# Side-chain replacements in a nanobody against a Catenibacterium protein

The target is a sigma factor-like helix-turn-helix DNA-binding protein from Catenibacterium.

Target sequence: MTTDEVREYLKSYKIYKDRIEYIDNKVLNVHSIQYNKVIGRTSEPKSQNDYIMMKEECKKEMENIRNTINRVTTLKYRMALYYRYVDGLTEYDIADIMGMALRTIQRYEYKGIEELANILE

Starting nanobody, numbered sequentially like the target: QVQLVESGGGLVQPGGSLRLSCVDSRSLSGITIPNWYRQAPGKERELVAALLLDGEANYADSVKGRFTISRDNAKNTVYLQMRDLKPEDTAVYYCNLYDKRLKRAYPWGQGTQVTVSS

A model of the two together, with the target as the first chain:
């Protein structure tokens, strides 16, 4: 894969995480009370079981992304990718956590992505 | 003011075990990100263990399977359990905590010396 393709793959972790949060907070916890108040739509409403299965698919993809990051052998590169893409921290926060300059964190992220691009090809 | 205090180091024979502790002089919240570093004389400080926000642990290859990072929120303490210690593990060990809510890292503590000698 290219480094850009690897970046897009890692970015998808947040997409899956947000989808789970949407399902939990807007669909399952509210019991979809507002979900059916407008009758006459052509679309079929999803069942609670459909939403549960969608969550499980998202969890599986998030696990796959974490397992991919785990293939980075250099801990400092691996942790920079984890903090950025799994924990959702800014590069400034990561610099504080790791006690490094911002440019150093950016280099760690690039090196981690480069390792993955070589592995995933 | 706010300080991390590392403890539990000492002199141990190869194959031995130690448990390092890191205590926040004030208190820990459940949103801190703990890391353990070590620094041998004349070498750069290196990351050896870290927890993610979800509690997943990550380790340097040189310590994987031998070291375990953990926390006890009731005691406001982060631990590094070290087993099967080797001479190359000899270093000063430091904990680091980052508070995600406050967006603030704790100042580095004094560290605790671990010496592994035959």
């Amino acid at each position: 894969m290219t480094t850009d393709e690897v970046r897009e793959y890692l970015k998808s972790y947040k997409i899956y995480k947000d989808r789970i949060e949407y399902i939990d907070n807007k669909v399952l916890n509210v019991h979809s009370i507002q979900y059916n108040k407008v009758i006459g739509r052509t679309s079929e409403p999803k069942s609670q079981n459909d939403y549960i299965m969608m969550k499980e698919e998202c969890k599986k993809e998030m696990e796959n992304i974490r397992n991919t990051i785990n293939r980075v052998t250099t801990l400092k590169y691996r942790m920079a990718l984890y903090y950025r893409y799994v924990d959702g921290l800014t590069e400034y926060d990561i610099a504080d956590i790791m006690g490094m300059a911002l440019r150093t964190i950016q280099r760690y992220e690039y090196k981690g992505i480069e390792e993955l691009a070589n592995i995933l090809e | 003011q706010v300080q991390l205090v590392e403890s539990g180091g000492g002199l141990v024979q190869p194959g031995g075990s130690l448990r390092l502790s890191c205590v926040d002089s004030r208190s820990l919240s459940g949103i801190t990100i703990p890391n353990w570093y070590r620094q041998a004389p004349g070498k750069e400080r290196e990351l050896v263990a870290a927890l993610l926000l979800d509690g997943e642990a990550n380790y340097a290859d040189s310590v994987k399977g031998r070291f375990t990072i953990s926390r006890d929120n009731a005691k406001n303490t982060v631990y590094l359990q070290m087993r099967d210690l080797k001479p190359e593990d000899t270093a000063v060990y430091y904990c680091n905590l980052y508070d995600k809510r406050l967006k603030r890292a704790y100042p580095w503590g004094q560290g605790t010396q671990v010496t592994v000698s035959s």

All structures and outcomes were computed rather than measured, with each effect judged by comparing predicted interfaces.

## Asn58 to Met and Tyr98 to Phe

The first variant replaced the nanobody's Asn58 with Met and Tyr98 with Phe, and scored far below the starting baseline. In CDR2, Asn58 had hydrogen-bonded to target Arg78, while Tyr98 in CDR3 had bonded to target Asp93. Both replacements removed polar groups, which may have mattered, but the model could not place the variant reliably.

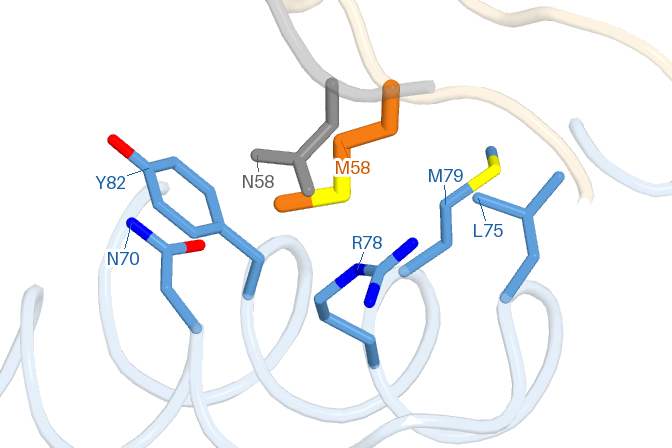
Asn58 to Met near target Arg78, Met79 and Tyr82, with the old side chain gray, the new one orange and target residues blue. Each close-up shows one of several predicted models, with close polar atoms joined by dashes; the text counts only contacts that most of the models share.

## Tyr98 to Trp and Leu102 to Thr

With Tyr98 changed to Trp and Leu102 to Thr, predicted affinity was higher, and this variant became the baseline. Trp98 gave up the hydrogen bond to target Asp93, but its larger ring reached target Leu89 as well as Asp93, Asp96 and Ile97. Nanobody Lys103 gained a salt bridge to that Asp93, and nanobody Asn96 bonded to the target's Ile97 backbone. Position 102 made no lasting contact either way, making Trp the likelier, though unproven, contributor.

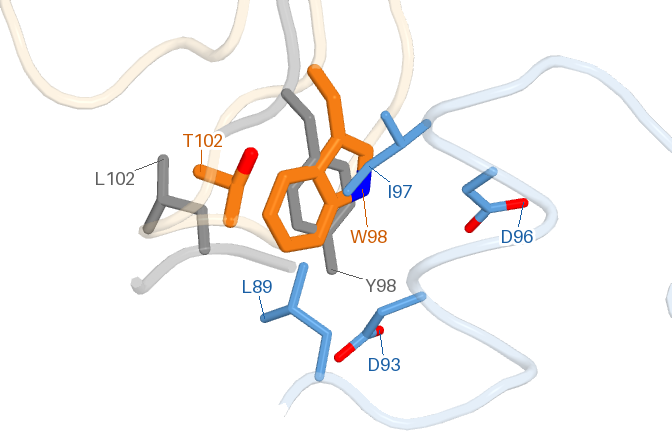
Tyr98 to Trp and Leu102 to Thr, with target Leu89, Asp93, Asp96 and Ile97.

## Asn58 to Glu and Lys103 to Arg

Replacing Asn58 with Glu and Lys103 with Arg sent computed binding sharply down. Glu58 formed a salt bridge with target Arg78, and Arg103 kept the bridge to target Asp93, though with less packing. Nanobody Leu51 lost its backbone bond to target Tyr83. These modest changes hardly explained so large a drop.

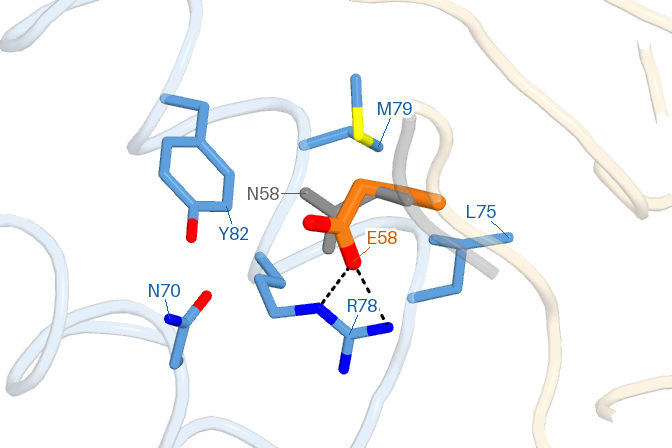
Asn58 to Glu beside target Arg78, Met79 and Tyr82.

## Asn35 to Asp and Leu51 to Thr

Asn35 to Asp with Leu51 to Thr scored about level with the baseline, which was retained. In CDR1, Asn35 had hydrogen-bonded to target Tyr83 and the Ile97 backbone, whereas Asp only grazed them. Thr51 preserved the bond to target Tyr83, which used the nanobody's main chain and so required no particular side chain.

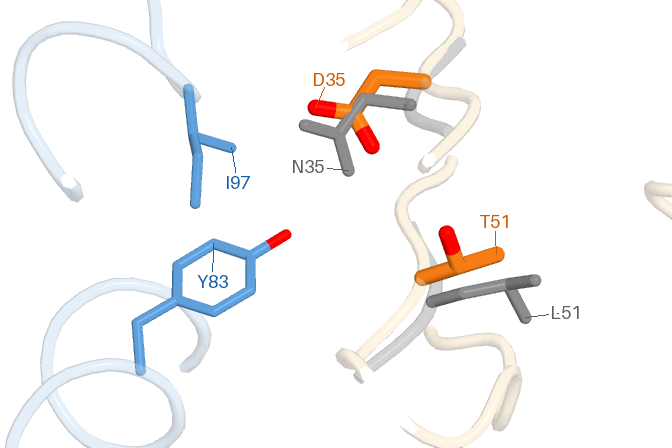
Asn35 to Asp and Leu51 to Thr, with target Tyr83 and Ile97.

## Leu53 to Ile and Trp98 to Ile

The modelled interface deteriorated badly when Leu53 and Trp98 both became Ile. Position 53 lost its backbone bond to target Asp87. Ile98 met target Tyr83 and Ile97 but left Leu89, Asp93 and Asp96. The nanobody shifted, breaking further hydrogen bonds, perhaps because a small branched side chain could not replace the broad ring.

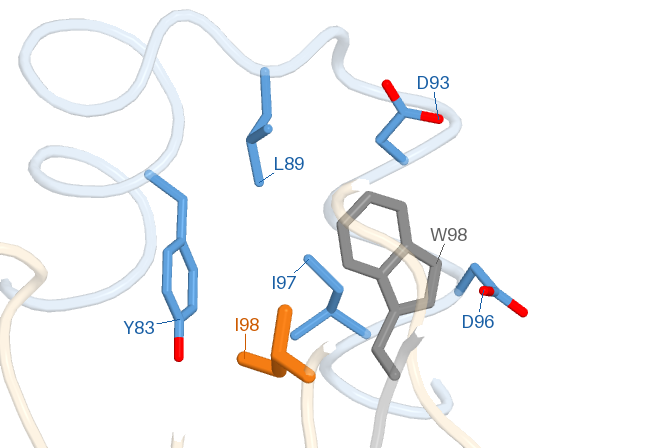
Trp98 to Ile among target Tyr83, Leu89, Asp93, Asp96 and Ile97.

## Asp54 to Gln and Asn58 to Ser

A variant carrying Asp54 to Gln and Asn58 to Ser was less likely to bind, by the model. Neutral Gln could not keep the salt bridge to target Arg66, and nanobody Glu56 lost its bridge too. Ser58 still bonded to target Arg78 but no longer lay against Met79 and Tyr82.

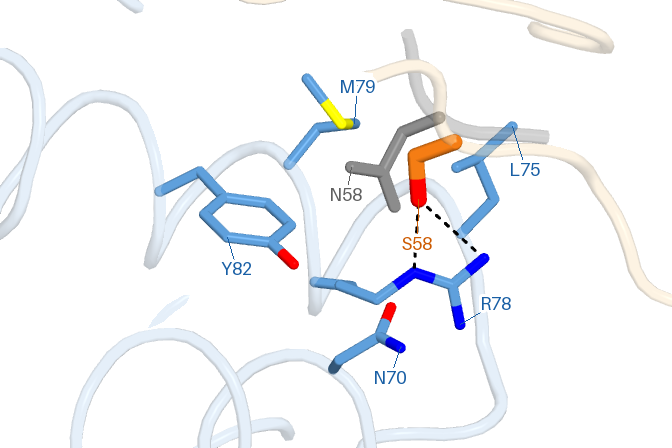
Asn58 to Ser near target Arg78, Met79 and Tyr82.

## Ala50 to Met and Tyr59 to Leu

Changing Ala50 to Met and Tyr59 to Leu put the score far below the baseline. In CDR2, Ala50 had rested against target Met79, and the Tyr59 backbone had bonded to target Arg78. Crowding by the longer Met was plausible, but no dependable arrangement emerged to show it.

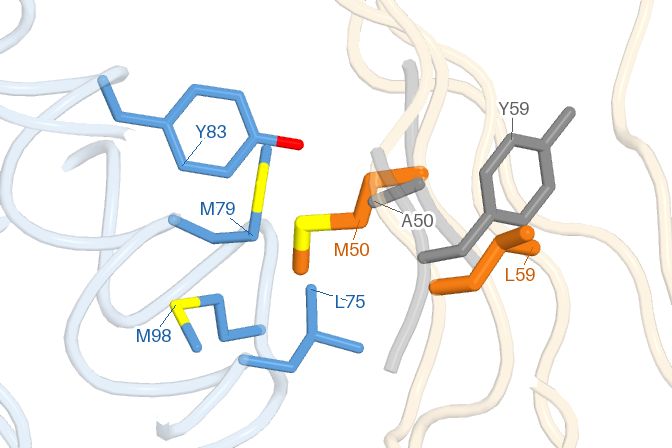
Ala50 to Met and Tyr59 to Leu, with target Leu75, Met79, Tyr83 and Met98.

## Asp54 to His and Trp98 to Leu

Predicted affinity was much lower after Asp54 became His and Trp98 became Leu. The pair removed an acid facing target Arg66 and the ring spanning target Leu89 to Ile97. With the variant's placement uncertain, their effects could not be separated.

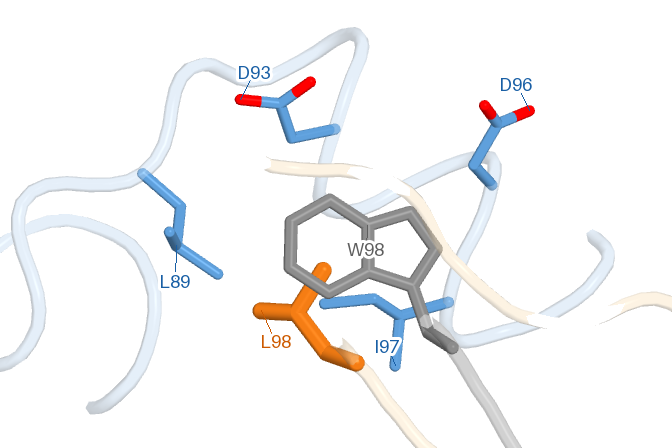
Trp98 to Leu near target Leu89, Asp93, Asp96 and Ile97.

## Asn35 to Tyr and Glu56 to Gln

Asn35 to Tyr, combined with Glu56 to Gln, made binding far less likely by the model. Tyr added bulk where Asn had bonded to target Tyr83, and Gln removed a charge paired with target Arg66. Either might have contributed, as no trustworthy complex was obtained.

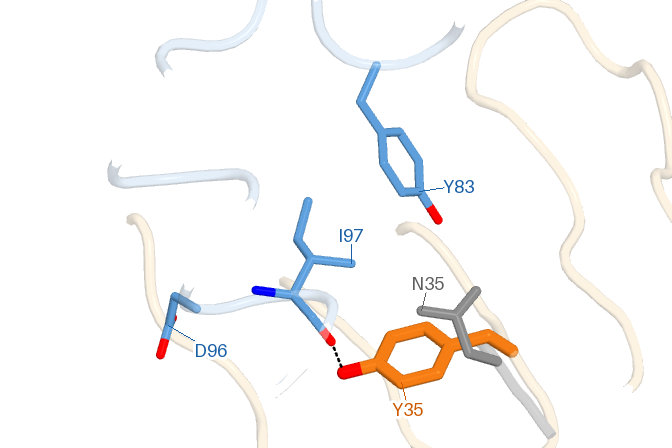
Asn35 to Tyr beside target Tyr83, Asp96 and Ile97.

## Leu53 to Thr and Glu56 to Asp

Computed binding went down with Leu53 replaced by Thr and Glu56 by Asp. Thr53 exchanged the backbone bond to target Asp87 for a side-chain bond, and the shorter Asp56 still reached target Arg66. Keeping the same partners was not enough, possibly because their geometry had changed.

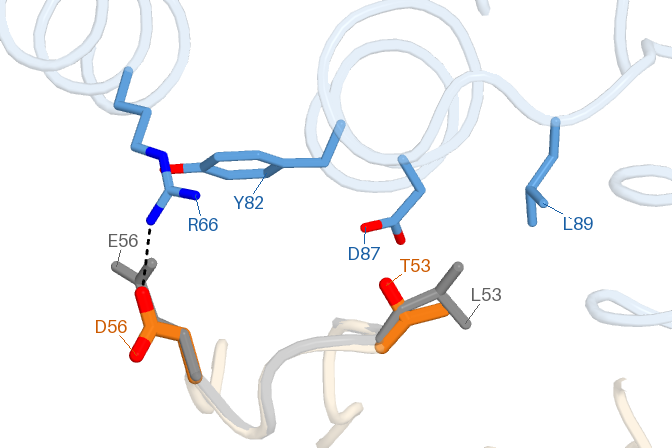
Leu53 to Thr and Glu56 to Asp, with target Arg66, Tyr82, Asp87 and Leu89.

## Leu53 to Met and Tyr59 to Leu

The variant with Leu53 to Met and Tyr59 to Leu scored below the baseline. Met53 touched target Asp87 without the backbone bond, while Leu59 kept its own to target Arg78. Nanobody Leu52 also left target Tyr83, suggesting a disturbed CDR2 loop.

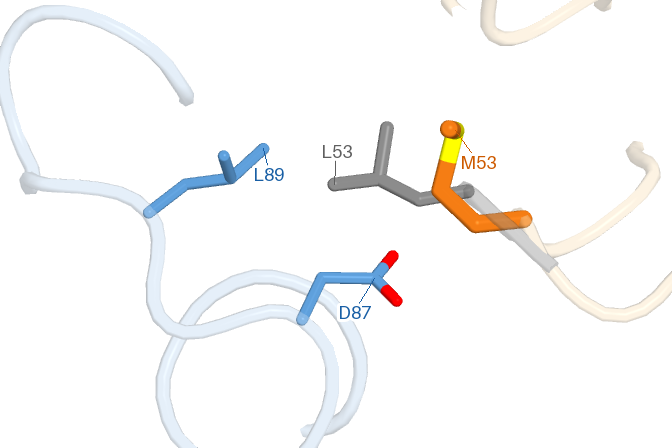
Leu53 to Met near target Asp87 and Leu89.

## Leu52 to Ile and Leu53 to His

When Leu52 became Ile and Leu53 became His, the modelled interface deteriorated severely. Ile52 held target Met79 and Tyr82 but lost Tyr83, and His53 moved from target Asp87 to Val86. Hydrogen bonds from nanobody Asn35, Tyr37 and Leu51 also disappeared, so the disruption extended beyond the loop.

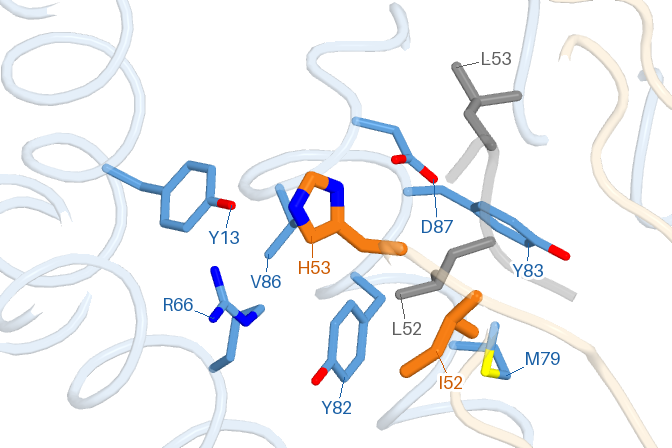
Leu52 to Ile and Leu53 to His, with target Met79, Tyr82, Tyr83, Val86 and Asp87.

## Leu53 to Ile and Asn96 to Tyr

Replacing Leu53 with Ile and Asn96 with Tyr left predicted affinity essentially unchanged, and the baseline stood. Ile53 kept the backbone bond to target Asp87 and reached Leu89. In CDR3, Tyr96 bonded to the target's Asp96 backbone and lay along Ile97 to Gly99. Ile53 was tolerated here, which pointed to the loss of Trp98 in the earlier double-Ile variant.

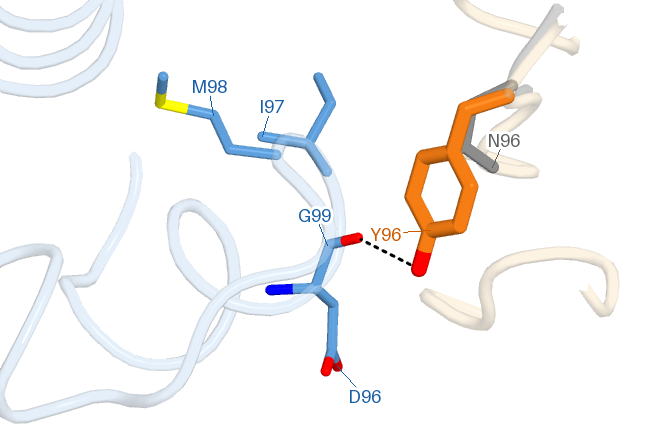
Asn96 to Tyr beside target Asp96, Ile97, Met98 and Gly99.

## Leu51 to Glu and Leu52 to Met

With Leu51 changed to Glu and Leu52 to Met, computed binding went up substantially, and the variant became the baseline. Glu51 kept the backbone bond to target Tyr83. Met52 stayed against target Tyr82 but traded Met79 and Tyr83 for Asp87. In the nanobody framework, Tyr37 gained contact with target Met100, and Leu47 with target Lys76, although nanobody Asn35 lost its bond to target Ile97. Flexible, unbranched Met may have let the surfaces settle together, but neither replacement was tested alone.

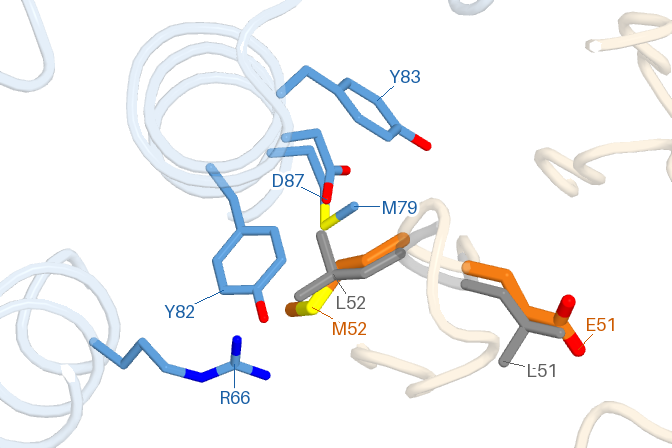
Leu52 to Met and Leu51 to Glu, with target Arg66, Met79, Tyr82, Tyr83 and Asp87.

## Leu53 to Ser and Tyr59 to Leu

Leu53 to Ser with Tyr59 to Leu gave lower predicted affinity than the new baseline. Ser53 added a side-chain hydrogen bond to target Asp87 but missed Leu89, which Leu53 had reached in this baseline. Leu59 kept its backbone bond, while framework contacts with target Gly99 and Met100 vanished. The added bond apparently did not offset the lost packing.

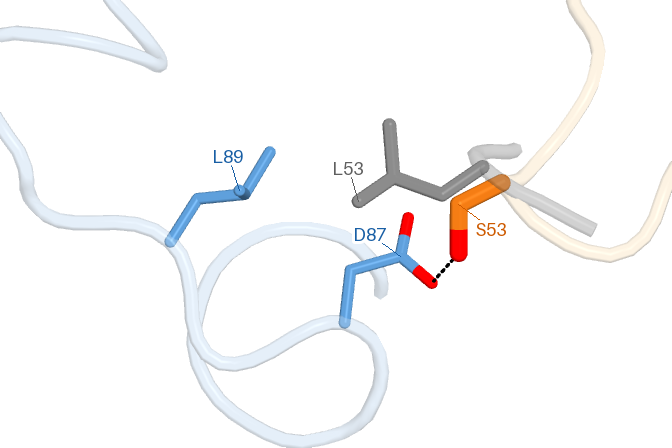
Leu53 to Ser near target Asp87 and Leu89.

## Ala50 to Val and Lys103 to Gly

The score fell far below the baseline when Ala50 became Val and Lys103 became Gly. Val50 still met target Met79, but Gly, lacking a side chain, forfeited the salt bridge to target Asp93. Contacts with target Lys76 and Met100 were lost too. Added bulk, missing charge or both could have been responsible.

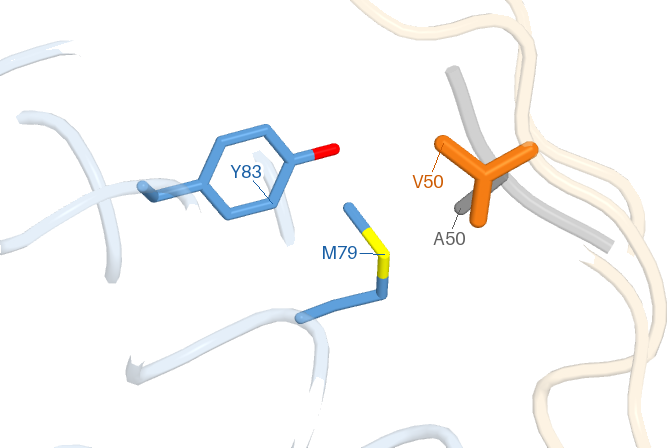
Ala50 to Val beside target Met79 and Tyr83.

## Ala50 to Met and Asn58 to Ser

By the model, a variant combining Ala50 to Met with Asn58 to Ser was much less likely to bind. Met50 extended beyond target Met79 to Tyr83 and Met98, while Ser58 kept Arg78 but lost Met79. Nanobody Leu47 and Tyr37 also shed contacts, as though extra bulk had wedged the surfaces apart.

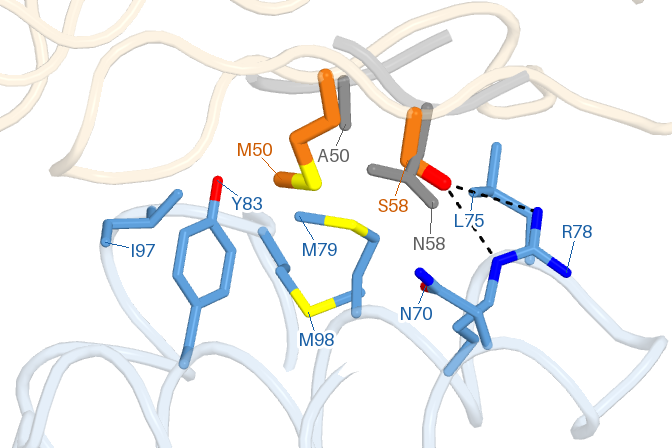
Asn58 to Ser and Ala50 to Met, with target Arg78, Met79, Tyr83 and Met98.

## Asn35 to Lys and Asn96 to Arg

Replacing Asn35 with Lys and Asn96 with Arg made the modelled interface deteriorate greatly. Lys35 bonded to the target's Ile97 backbone instead of Tyr83, Arg96 found no steady partner, and nanobody Tyr37 lost target Met98 and Met100. Long cationic side chains seemed ill suited here, since neither gained a salt bridge.

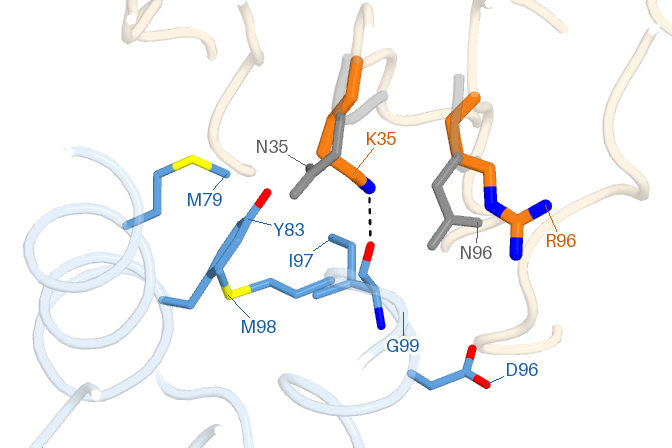
Asn35 to Lys and Asn96 to Arg, with target Tyr83, Asp96, Ile97 and Met98.

## Asp54 to Leu and Ala105 to Ser

Computed binding went down with Asp54 to Leu and Ala105 to Ser. Nonpolar Leu could not pair with target Arg66, and nanobody Glu56 again lost its bridge, suggesting that the acids worked together. In CDR3, Ser105 only brushed target Asp96, against which Ala had rested.

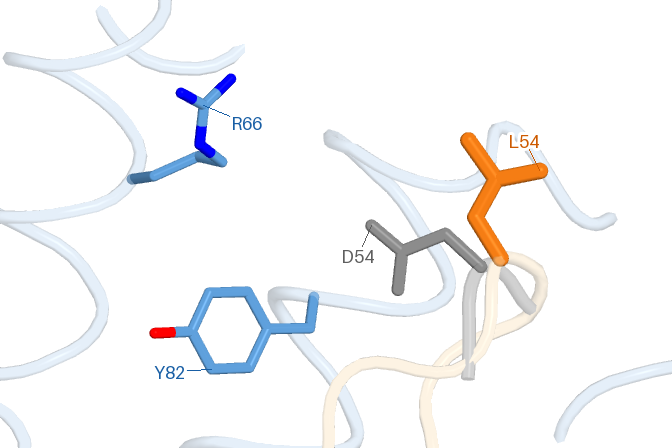
Asp54 to Leu near target Arg66 and Tyr82.

## What the predictions favored

The best design carried Leu51 to Glu, Leu52 to Met, Tyr98 to Trp and Leu102 to Thr. It scored far above the start, with a confidently modelled interface.

Final nanobody: QVQLVESGGGLVQPGGSLRLSCVDSRSLSGITIPNWYRQAPGKERELVAAEMLDGEANYADSVKGRFTISRDNAKNTVYLQMRDLKPEDTAVYYCNLWDKRTKRAYPWGQGTQVTVSS

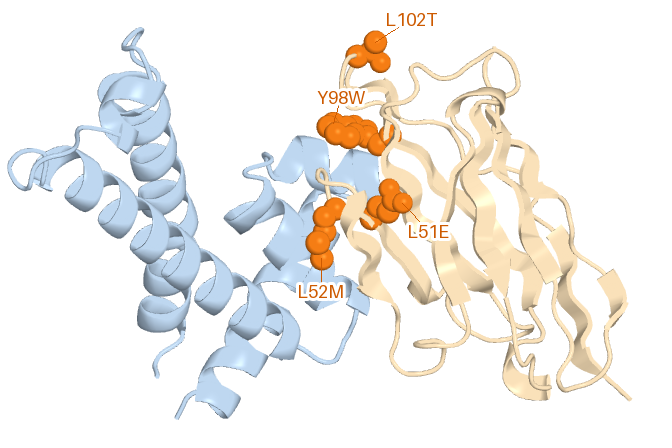
The final complex, with the target pale blue, the nanobody pale orange and the changed side chains as orange spheres.

The predictions favored a nanobody whose CDR2 gripped the target's helical surface. That meant acids at 54 and 56 facing target Arg66, Asn58 at target Arg78, small Ala50 against target Met79, and Met52, alongside Glu51, against target Tyr82 and Asp87. Leu53, or possibly Ile, suited target Asp87 and Leu89. Backbone bonds from nanobody positions 51, 53 and 59 accompanied these side chains.

In CDR3, the model preferred broad Trp98 over target Asp93, Asp96 and Ile97, with Lys103 pairing with target Asp93. Framework Leu47 and Tyr37 extended the contact to target Leu75, Lys76 and Met100.

Because replacements came in pairs, individual preferences remained inferences. The predictions argued against enlarging position 50, removing the CDR2 acids, replacing Asn58, putting polar residues at 53, long or bulky ones at 35, or aliphatic ones at 98. A new hydrogen bond or salt bridge was no assurance of better predicted binding.